Substitutions in a nanobody modelled against a coelacanth pyrin domain protein

The starting design is a 114-residue nanobody that lies against helices and loops of pyrin domain-containing protein 1-like from Latimeria chalumnae, using mainly CDR2, CDR3 and its framework. Every structure and every conclusion about binding here comes from computational prediction, not measurement.

Target sequence: MDKPIKHILYNILSELTGSEPKTFKWMLQDLKVKDGYRNILKGELEEADKCDLTDLLISYYPGGYAAEVMKNVLDVINKKDLAAKLNEEVQRGVNTSSTAT

Starting nanobody: DVQLQESGGGLVQAGGSLRLSCAASGSISSFPVLGWWRQAPGKEREFVARILNGTTIKLADSVKGRFTISIDSAENTLALQMNRLKPEDTAVYYCFAFGGLHYWGQGTQVTVSS

Co-folded model of the target and the binder:
Amino acid sequence: MDKPIKHILYNILSELTGSEPKTFKWMLQDLKVKDGYRNILKGELEEADKCDLTDLLISYYPGGYAAEVMKNVLDVINKKDLAAKLNEEVQRGVNTSSTAT
Amino acid sequence: DVQLQESGGGLVQAGGSLRLSCAASGSISSFPVLGWWRQAPGKEREFVARILNGTTIKLADSVKGRFTISIDSAENTLALQMNRLKPEDTAVYYCFAFGGLHYWGQGTQVTVSS
Repeated sequence: MDKPIKHILYNILSELTGSEPKTFKWMLQDLKVKDGYRNILKGELEEADKCDLTDLLISYYPGGYAAEVMKNVLDVINKKDLAAKLNEEVQRGVNTSSTAT
Repeated sequence: DVQLQESGGGLVQAGGSLRLSCAASGSISSFPVLGWWRQAPGKEREFVARILNGTTIKLADSVKGRFTISIDSAENTLALQMNRLKPEDTAVYYCFAFGGLHYWGQGTQVTVSS
């Protein structure tokens, strides 16, 4: 069964523990993003739960870019195992989508 | 360039209500993120409410149960209904939109007297 990108992102965020969700948000607001995109504002992130954060990522970074942004933040906060898991889940979704045409 | 214009601010006694409106020069429903922010003197601008993709609403904890955010497609406006106002709600209120760029209105003053 294919997971929509929204569910993949939400599940990865749900694996952050302790102070990690706060650290993730803190790094996300200052992350360098591609030309043509904007950073999510600090105040938007401070009030965001995991559902909100997932929706904001997709709204700000459509077209599959949300997963790259999440991976980059996870790398920066030393959650490389979650970054790898995210990449695998996204790649599985892309491959299954292509196969299931 | 998108222009946002707030209206409906003013002076009201504590416990009262106000309705703010934000008109946009383009289609208001085309923005994936719409919201209201406020700034009290000497404080940073703070989040009040947002609506994502016209459907998913979030309110700051300090206004939850008292404020309502909505889109009026017929009038092409974003609205903030503010009920049971407190002196702590005194601030300049800004309309906000994101659609590739961040857009801000000029702000409307809300003053809640005790």

Residues are numbered sequentially along each chain, without an antibody numbering scheme. The binder's Trp37, Phe96, His102 and Trp104 gather around target Leu41, while Phe98 in CDR3 rests on target Arg38 and Tyr60. In CDR2, Arg50 and Lys58 form salt bridges with target Asp52. All substitutions are made in the binder, and each trial is compared with the baseline, the best design up to that point.

The first trial changes phenylalanine 96 to leucine and phenylalanine 98 to valine. The former packs on target Leu41 and Glu44, the latter on target Arg38 and Tyr60. Predicted binding is greatly reduced, and no reliable pose emerges. Smaller aliphatic side chains may cover these surfaces poorly, though the two effects cannot be separated here.

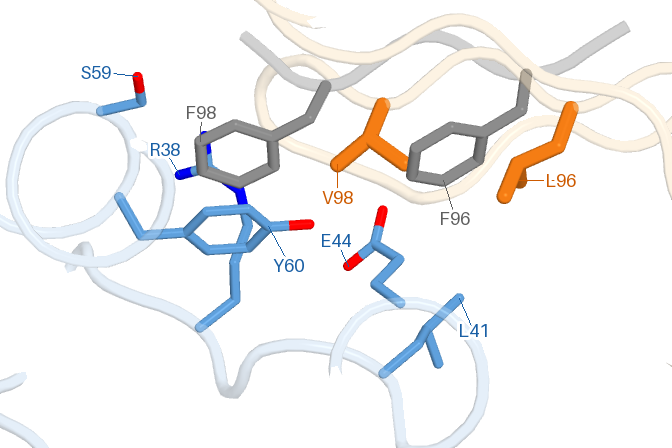
Phenylalanine 96 to leucine and phenylalanine 98 to valine near target Arg38, Leu41 and Tyr60, with old side chains gray, new ones orange and target residues blue. Here and below, any dashes link polar atoms that lie close in one sampled model; the text follows the consensus of the predictions, so the two can differ.

The second trial converts leucine 52 to arginine, at a CDR2 position lying against target Asp55. The variant falls far behind in the prediction and cannot be placed with confidence. A nearby acid is evidently not enough to accommodate arginine, perhaps because this position needs compact packing.

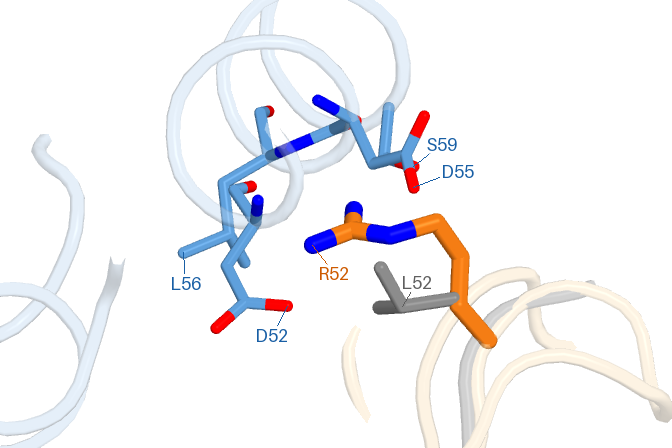
Leucine 52 to arginine, with target Asp52, Asp55 and Leu56.

The third trial combines proline 32 to histidine, valine 33 to alanine, arginine 50 to valine and phenylalanine 98 to glutamate. The first two, in CDR1, only graze the target around Ser59; Arg50 pairs with target Asp52, and Phe98 covers target Arg38 and Tyr60. The design underperforms badly in silico, with no dependable pose. Losing a salt bridge and an aromatic contact together is a plausible cause.

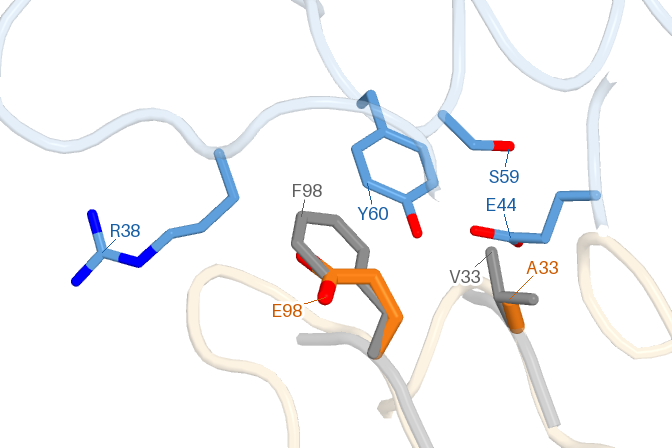
Phenylalanine 98 to glutamate and valine 33 to alanine, near target Arg38, Ser59 and Tyr60.

The fourth trial tests phenylalanine 98 to isoleucine alone, replacing the ring on target Arg38 and Tyr60. Predicted affinity is much lower, and the docking becomes uncertain. Since isoleucine is also hydrophobic, the site seems to need a broad, flat ring.

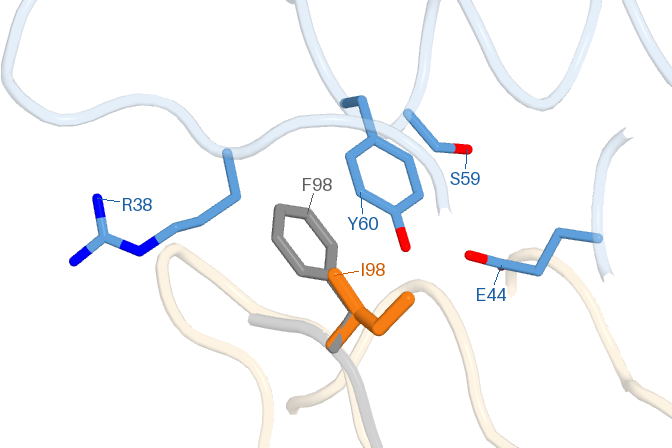
Phenylalanine 98 to isoleucine, beside target Arg38 and Tyr60.

The fifth trial changes threonine 56 to arginine in CDR2, where threonine just brushes target Asp55. The modelled interaction gets stronger, and this design becomes the baseline. Arg56 forms salt bridges with target Asp52 and Asp55, and both packs on target Cys51 and hydrogen-bonds to its backbone. Its long, positive side chain probably reaches acids that threonine cannot engage.

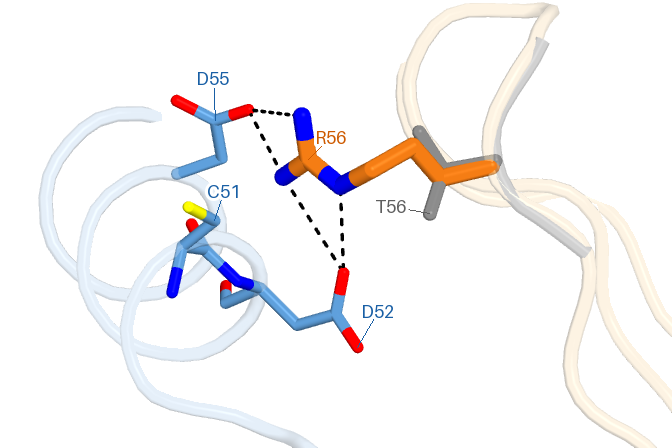
Threonine 56 to arginine, with target Cys51, Asp52 and Asp55.

The sixth trial pairs proline 32 to asparagine with phenylalanine 98 to tyrosine. In the new baseline, these residues pack on target Ser59 and Tyr60, respectively. Predicted binding is reduced. Asn32 keeps its contact and Tyr98 adds target Arg38, while Arg56 trades its hydrogen bond to target Cys51 for a salt bridge with target Asp49. These mixed changes offer no clear explanation.

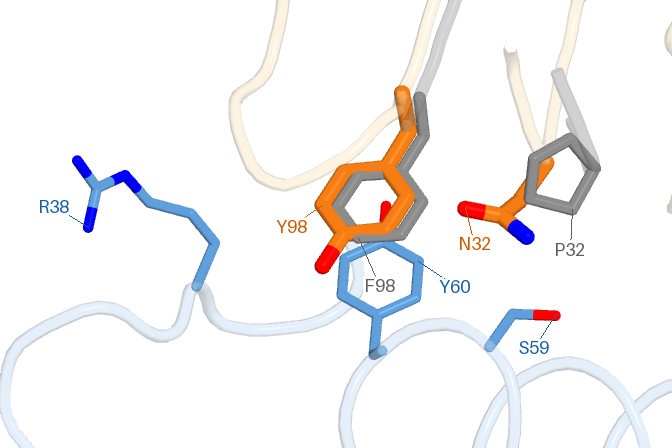
Proline 32 to asparagine and phenylalanine 98 to tyrosine, with target Arg38, Ser59 and Tyr60.

The seventh trial makes valine 33 to isoleucine and phenylalanine 98 to tyrosine. The valine skims target Glu44 and Leu56, and the phenylalanine lies on target Tyr60. This pair comes out behind in the prediction. Ile33 packs on target Ser59 and Tyr60, and Tyr98 reaches target Arg38, but Pro32 leaves target Ser59 and Leu52 leaves target Asp52. The new packing may come at the expense of the old.

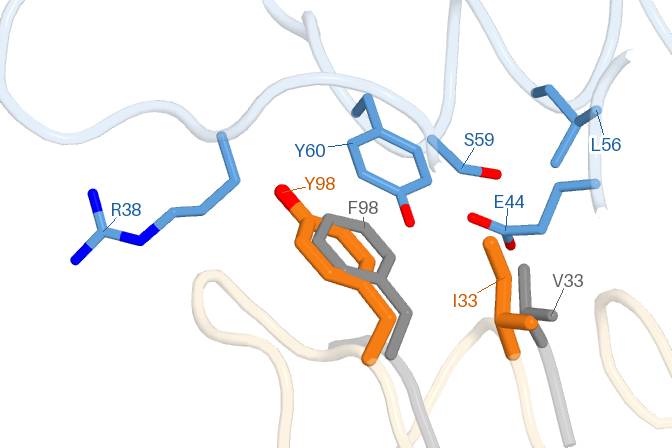
Valine 33 to isoleucine and phenylalanine 98 to tyrosine, with target Arg38, Ser59 and Tyr60.

The eighth trial introduces leucine 52 to asparagine, asparagine 53 to histidine, arginine 56 to lysine and phenylalanine 96 to asparagine. The three CDR2 residues all contact target Asp55, through packing, a hydrogen bond and a salt bridge, respectively; Phe96 touches target Leu41 and Glu44. The modelled interaction gets far weaker, leaving no credible pose. Reworking so much of CDR2 may disrupt its fit to the acidic patch.

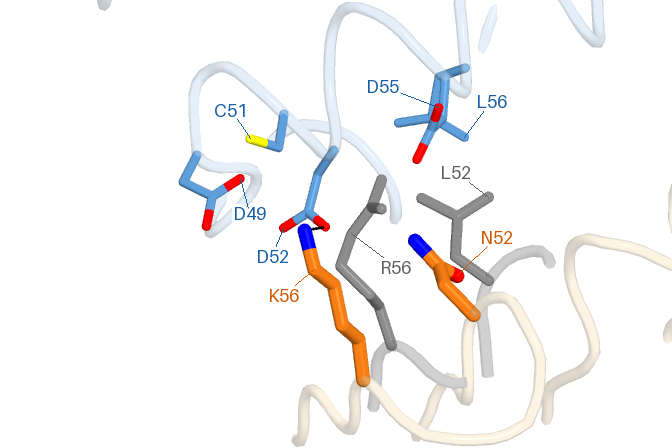
Arginine 56 to lysine and leucine 52 to asparagine, near target Asp52, Asp55 and Leu56.

The ninth trial isolates phenylalanine 98 to tyrosine, adding a hydroxyl to the ring on target Tyr60. It underperforms by a wide margin in silico. Tyr98 packs on target Arg38 and Tyr60 and hydrogen-bonds to the latter's backbone, while Arg56 loses its bond to target Cys51. The largely favorable contacts do not account for the drop.

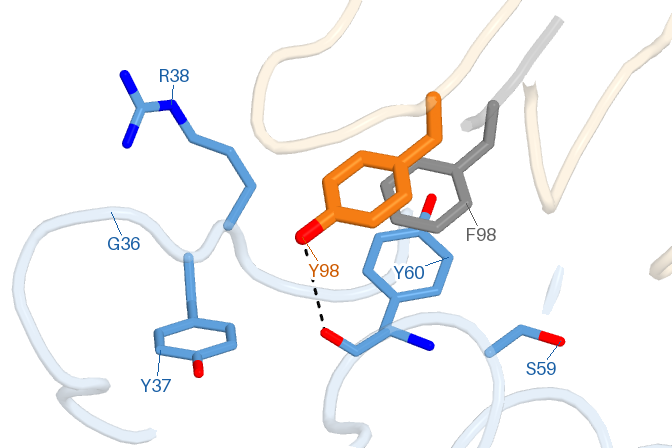
Phenylalanine 98 to tyrosine, with target Arg38, Ser59 and Tyr60.

The tenth trial brings together valine 33 to tyrosine, arginine 50 to glutamate, asparagine 53 to glutamate and leucine 101 to lysine. Arg50 and Asn53 engage target Asp52 and Asp55, whereas Val33 and Leu101 make only glancing contact. Predicted affinity is far lower, and no convincing complex forms. Placing glutamates opposite aspartates probably turns attraction into repulsion.

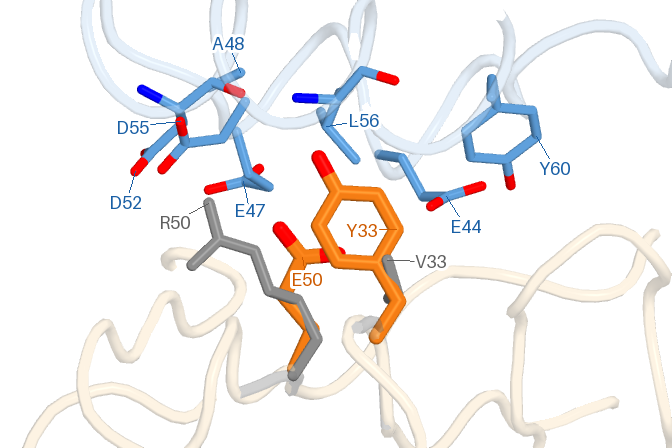
Valine 33 to tyrosine and arginine 50 to glutamate, near target Glu44, Asp52 and Asp55.

The eleventh trial comprises asparagine 53 to arginine, arginine 56 to threonine, phenylalanine 98 to tyrosine and histidine 102 to methionine. The first two residues engage target Asp55, and the others target Tyr60, with His102 also touching target Arg38 and Leu41. Predicted binding is sharply reduced. Thr56 cannot make the salt bridges, Met102 loses target Tyr60, and Arg53 hydrogen-bonds to target Ser59 but approaches the like-charged target Lys6. Any of these could contribute, as could Tyr98.

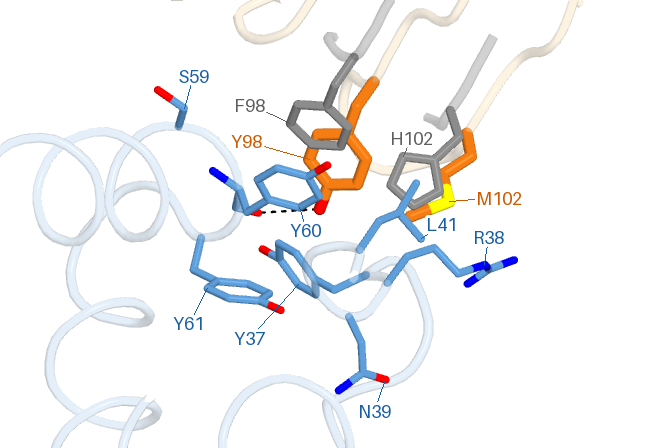
Histidine 102 to methionine and phenylalanine 98 to tyrosine, with target Arg38, Leu41 and Tyr60.

The twelfth trial couples threonine 55 to glycine with phenylalanine 98 to tyrosine. Thr55 has no lasting target contact, and Phe98 packs on target Tyr60. The pair comes out ahead in the prediction, and both substitutions enter the baseline. Tyr98 packs on target Arg38 and Tyr60 and hydrogen-bonds to both backbones, while Arg50 gains packing on target Leu56. Gly55 has no steady contact either, yet it is the only difference from the ninth trial. Its flexibility may let CDR2 settle in a way that suits the tyrosine.

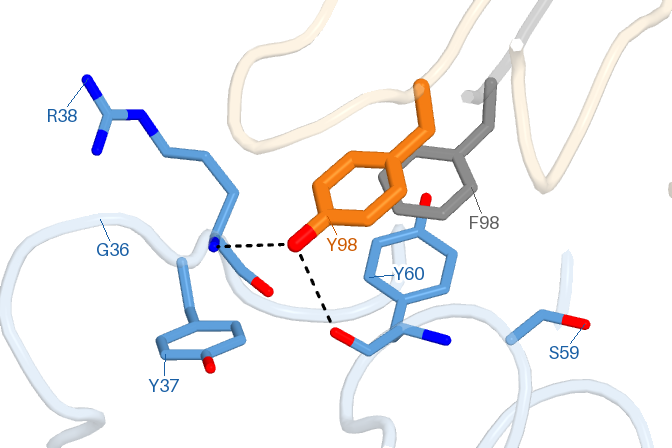
Phenylalanine 98 to tyrosine, shown with target Tyr37, Arg38 and Tyr60.

The thirteenth trial makes tyrosine 98 to threonine and leucine 101 to tyrosine. Tyr98 holds target Arg38 and Tyr60, while Leu101 scarcely reaches target Arg38. The modelled interaction gets much weaker, without a trustworthy pose. Threonine is probably too short to span the site, and a ring at 101 does not make up for it.

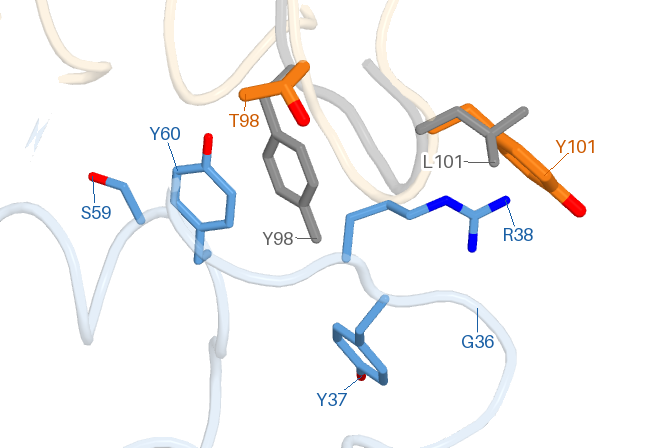
Tyrosine 98 to threonine and leucine 101 to tyrosine, near target Arg38 and Tyr60.

The fourteenth trial combines proline 32 to asparagine, valine 33 to isoleucine, glycine 54 to asparagine and leucine 101 to arginine. Pro32 and Val33 rest on target Ser59 and Tyr60, respectively; Gly54 has no stable contact, and Leu101 grazes target Arg38. Predicted affinity is higher, and all four are carried forward. Asn32 adds a hydrogen bond to the backbone of target Ser59, and Ile33 packs on both Ser59 and Tyr60. Asn54 gains no steady contact, and Arg101 sits near the like charge of target Arg38. A closer CDR1 fit is the likeliest explanation, although no substitution is isolated and both CDR1 changes fared differently in earlier combinations.

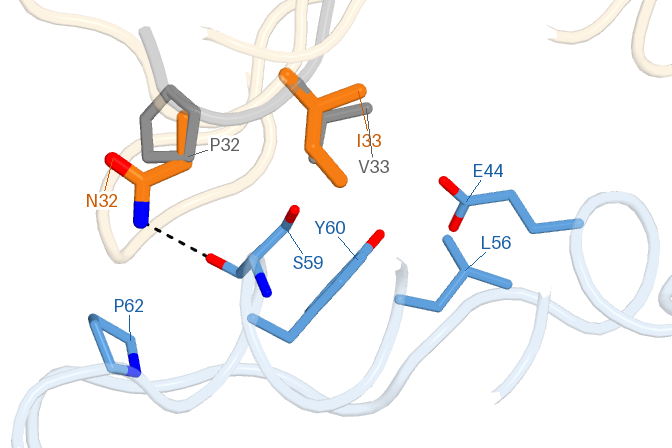
Proline 32 to asparagine and valine 33 to isoleucine, with target Ser59, Tyr60 and Pro62.

The fifteenth trial changes arginine 50 to lysine and phenylalanine 96 to tyrosine. Arg50 engages target Asp52 and Leu56, and Phe96 touches target Leu41. Though conservative, the pair underperforms heavily in silico and has no well-defined pose. Lysine may not reproduce arginine's geometry, or the added hydroxyl may fit poorly.

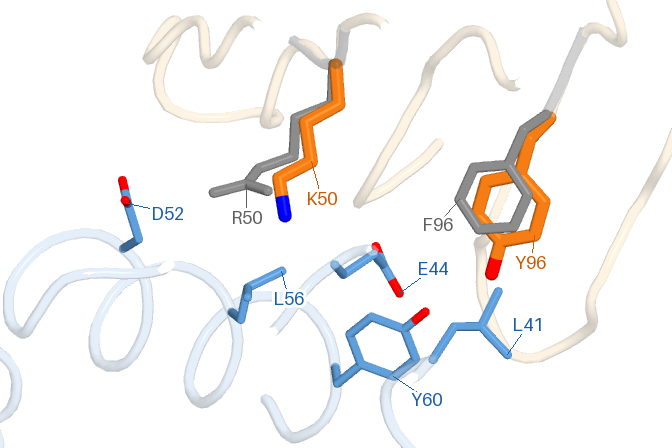
Arginine 50 to lysine and phenylalanine 96 to tyrosine, near target Leu41, Asp52 and Leu56.

The sixteenth trial is arginine 50 to glycine alone, removing the side chain that meets target Asp52 and Leu56. Predicted binding is greatly reduced, and the placement becomes unreliable. This points to Arg50 as an anchor, consistent with every other variant that replaces it.

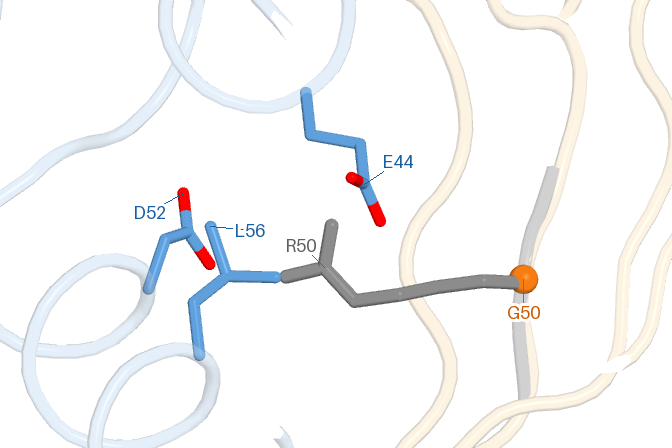
Arginine 50 to glycine, with target Glu44, Asp52 and Leu56.

The seventeenth trial makes isoleucine 33 to alanine and tyrosine 98 to valine. Both residues pack on target Tyr60, Ile33 also on target Ser59 and Tyr98 on target Arg38. The design comes out far behind in the prediction. Val98 retains only the Tyr60 contact, and Ala33 hardly reaches it. The pose shifts, separating Arg50 from target Asp52 and His102 from target Tyr60, which suggests that bulk here helps position the whole binder.

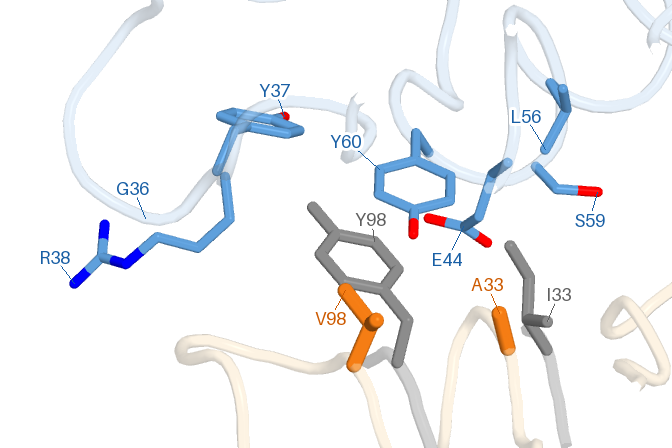
Isoleucine 33 to alanine and tyrosine 98 to valine, with target Arg38, Ser59 and Tyr60.

The eighteenth trial pairs arginine 50 to leucine with histidine 102 to arginine. Arg50 bridges to target Asp52, while His102 packs on target Arg38, Leu41 and Tyr60 and hydrogen-bonds to Tyr60 and the Asn39 backbone. Predicted affinity is much lower, with no secure pose. Losing Arg50 could suffice, so the effect at 102 remains unresolved.

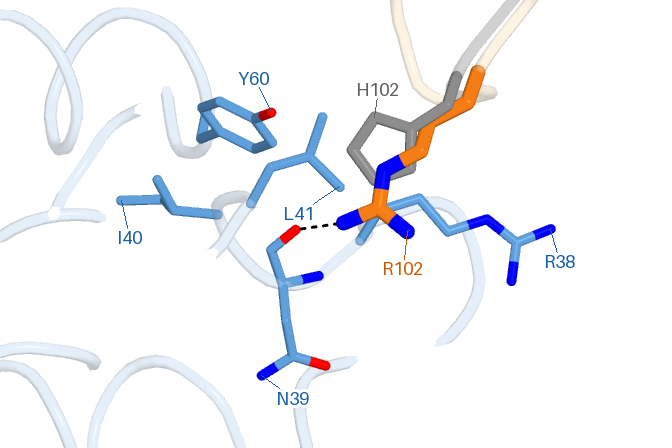
Histidine 102 to arginine, with target Arg38, Asn39, Leu41 and Tyr60.

The nineteenth trial changes phenylalanine 96 to alanine, removing a ring from target Leu41. Predicted binding is essentially unchanged, and the baseline keeps its phenylalanine. Ala96 makes no steady contact, and His102 loses its hydrogen bond to target Tyr60. Other residues around target Leu41 may suffice, which hints that the first trial's loss arose mainly at position 98.

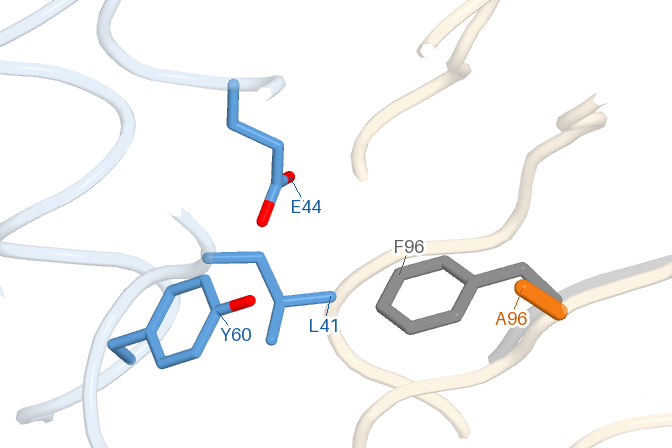
Phenylalanine 96 to alanine, with target Leu41, Glu44 and Tyr60.

The best design overall is that of the fourteenth trial, carrying Asn32, Ile33, Asn54, Gly55, Arg56, Tyr98 and Arg101. Its interface is confidently modelled, and it far outperforms the starting design in silico.

Final nanobody: DVQLQESGGGLVQAGGSLRLSCAASGSISSFNILGWWRQAPGKEREFVARILNNGRIKLADSVKGRFTISIDSAENTLALQMNRLKPEDTAVYYCFAYGGRHYWGQGTQVTVSS

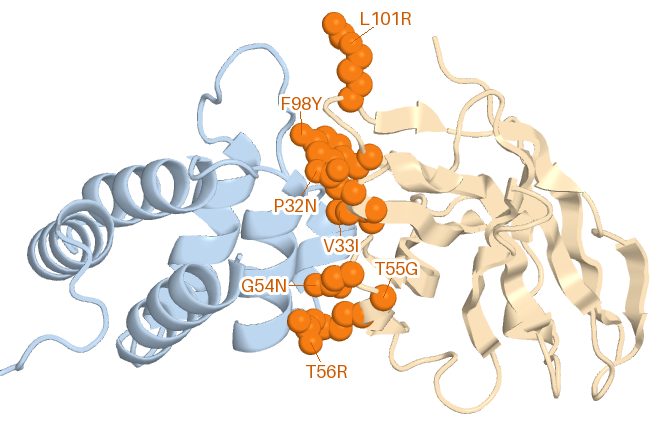
The final complex, with the target pale blue, the binder pale orange and side chains that differ from the start as orange spheres.

The predictions favor a binder that meets target Asp52 and Asp55 with positive side chains, namely Arg50, Arg56 and Lys58, while retaining leucine at 52. Around target Arg38, Ser59 and Tyr60 they favor an aromatic ring at 98, with tyrosine preferred only alongside Gly55. The best model supports this ring with hydrogen-bonding Asn32 and His102 and hydrophobic Ile33, although their separate contributions are untested. Target Leu41 is covered by binder Trp37, His102 and Trp104, and the ring at 96 appears dispensable. The predictions argue against replacing Arg50, putting arginine at 52, using non-aromatic residues at 98 and, less directly, setting acidic side chains opposite the target's aspartates.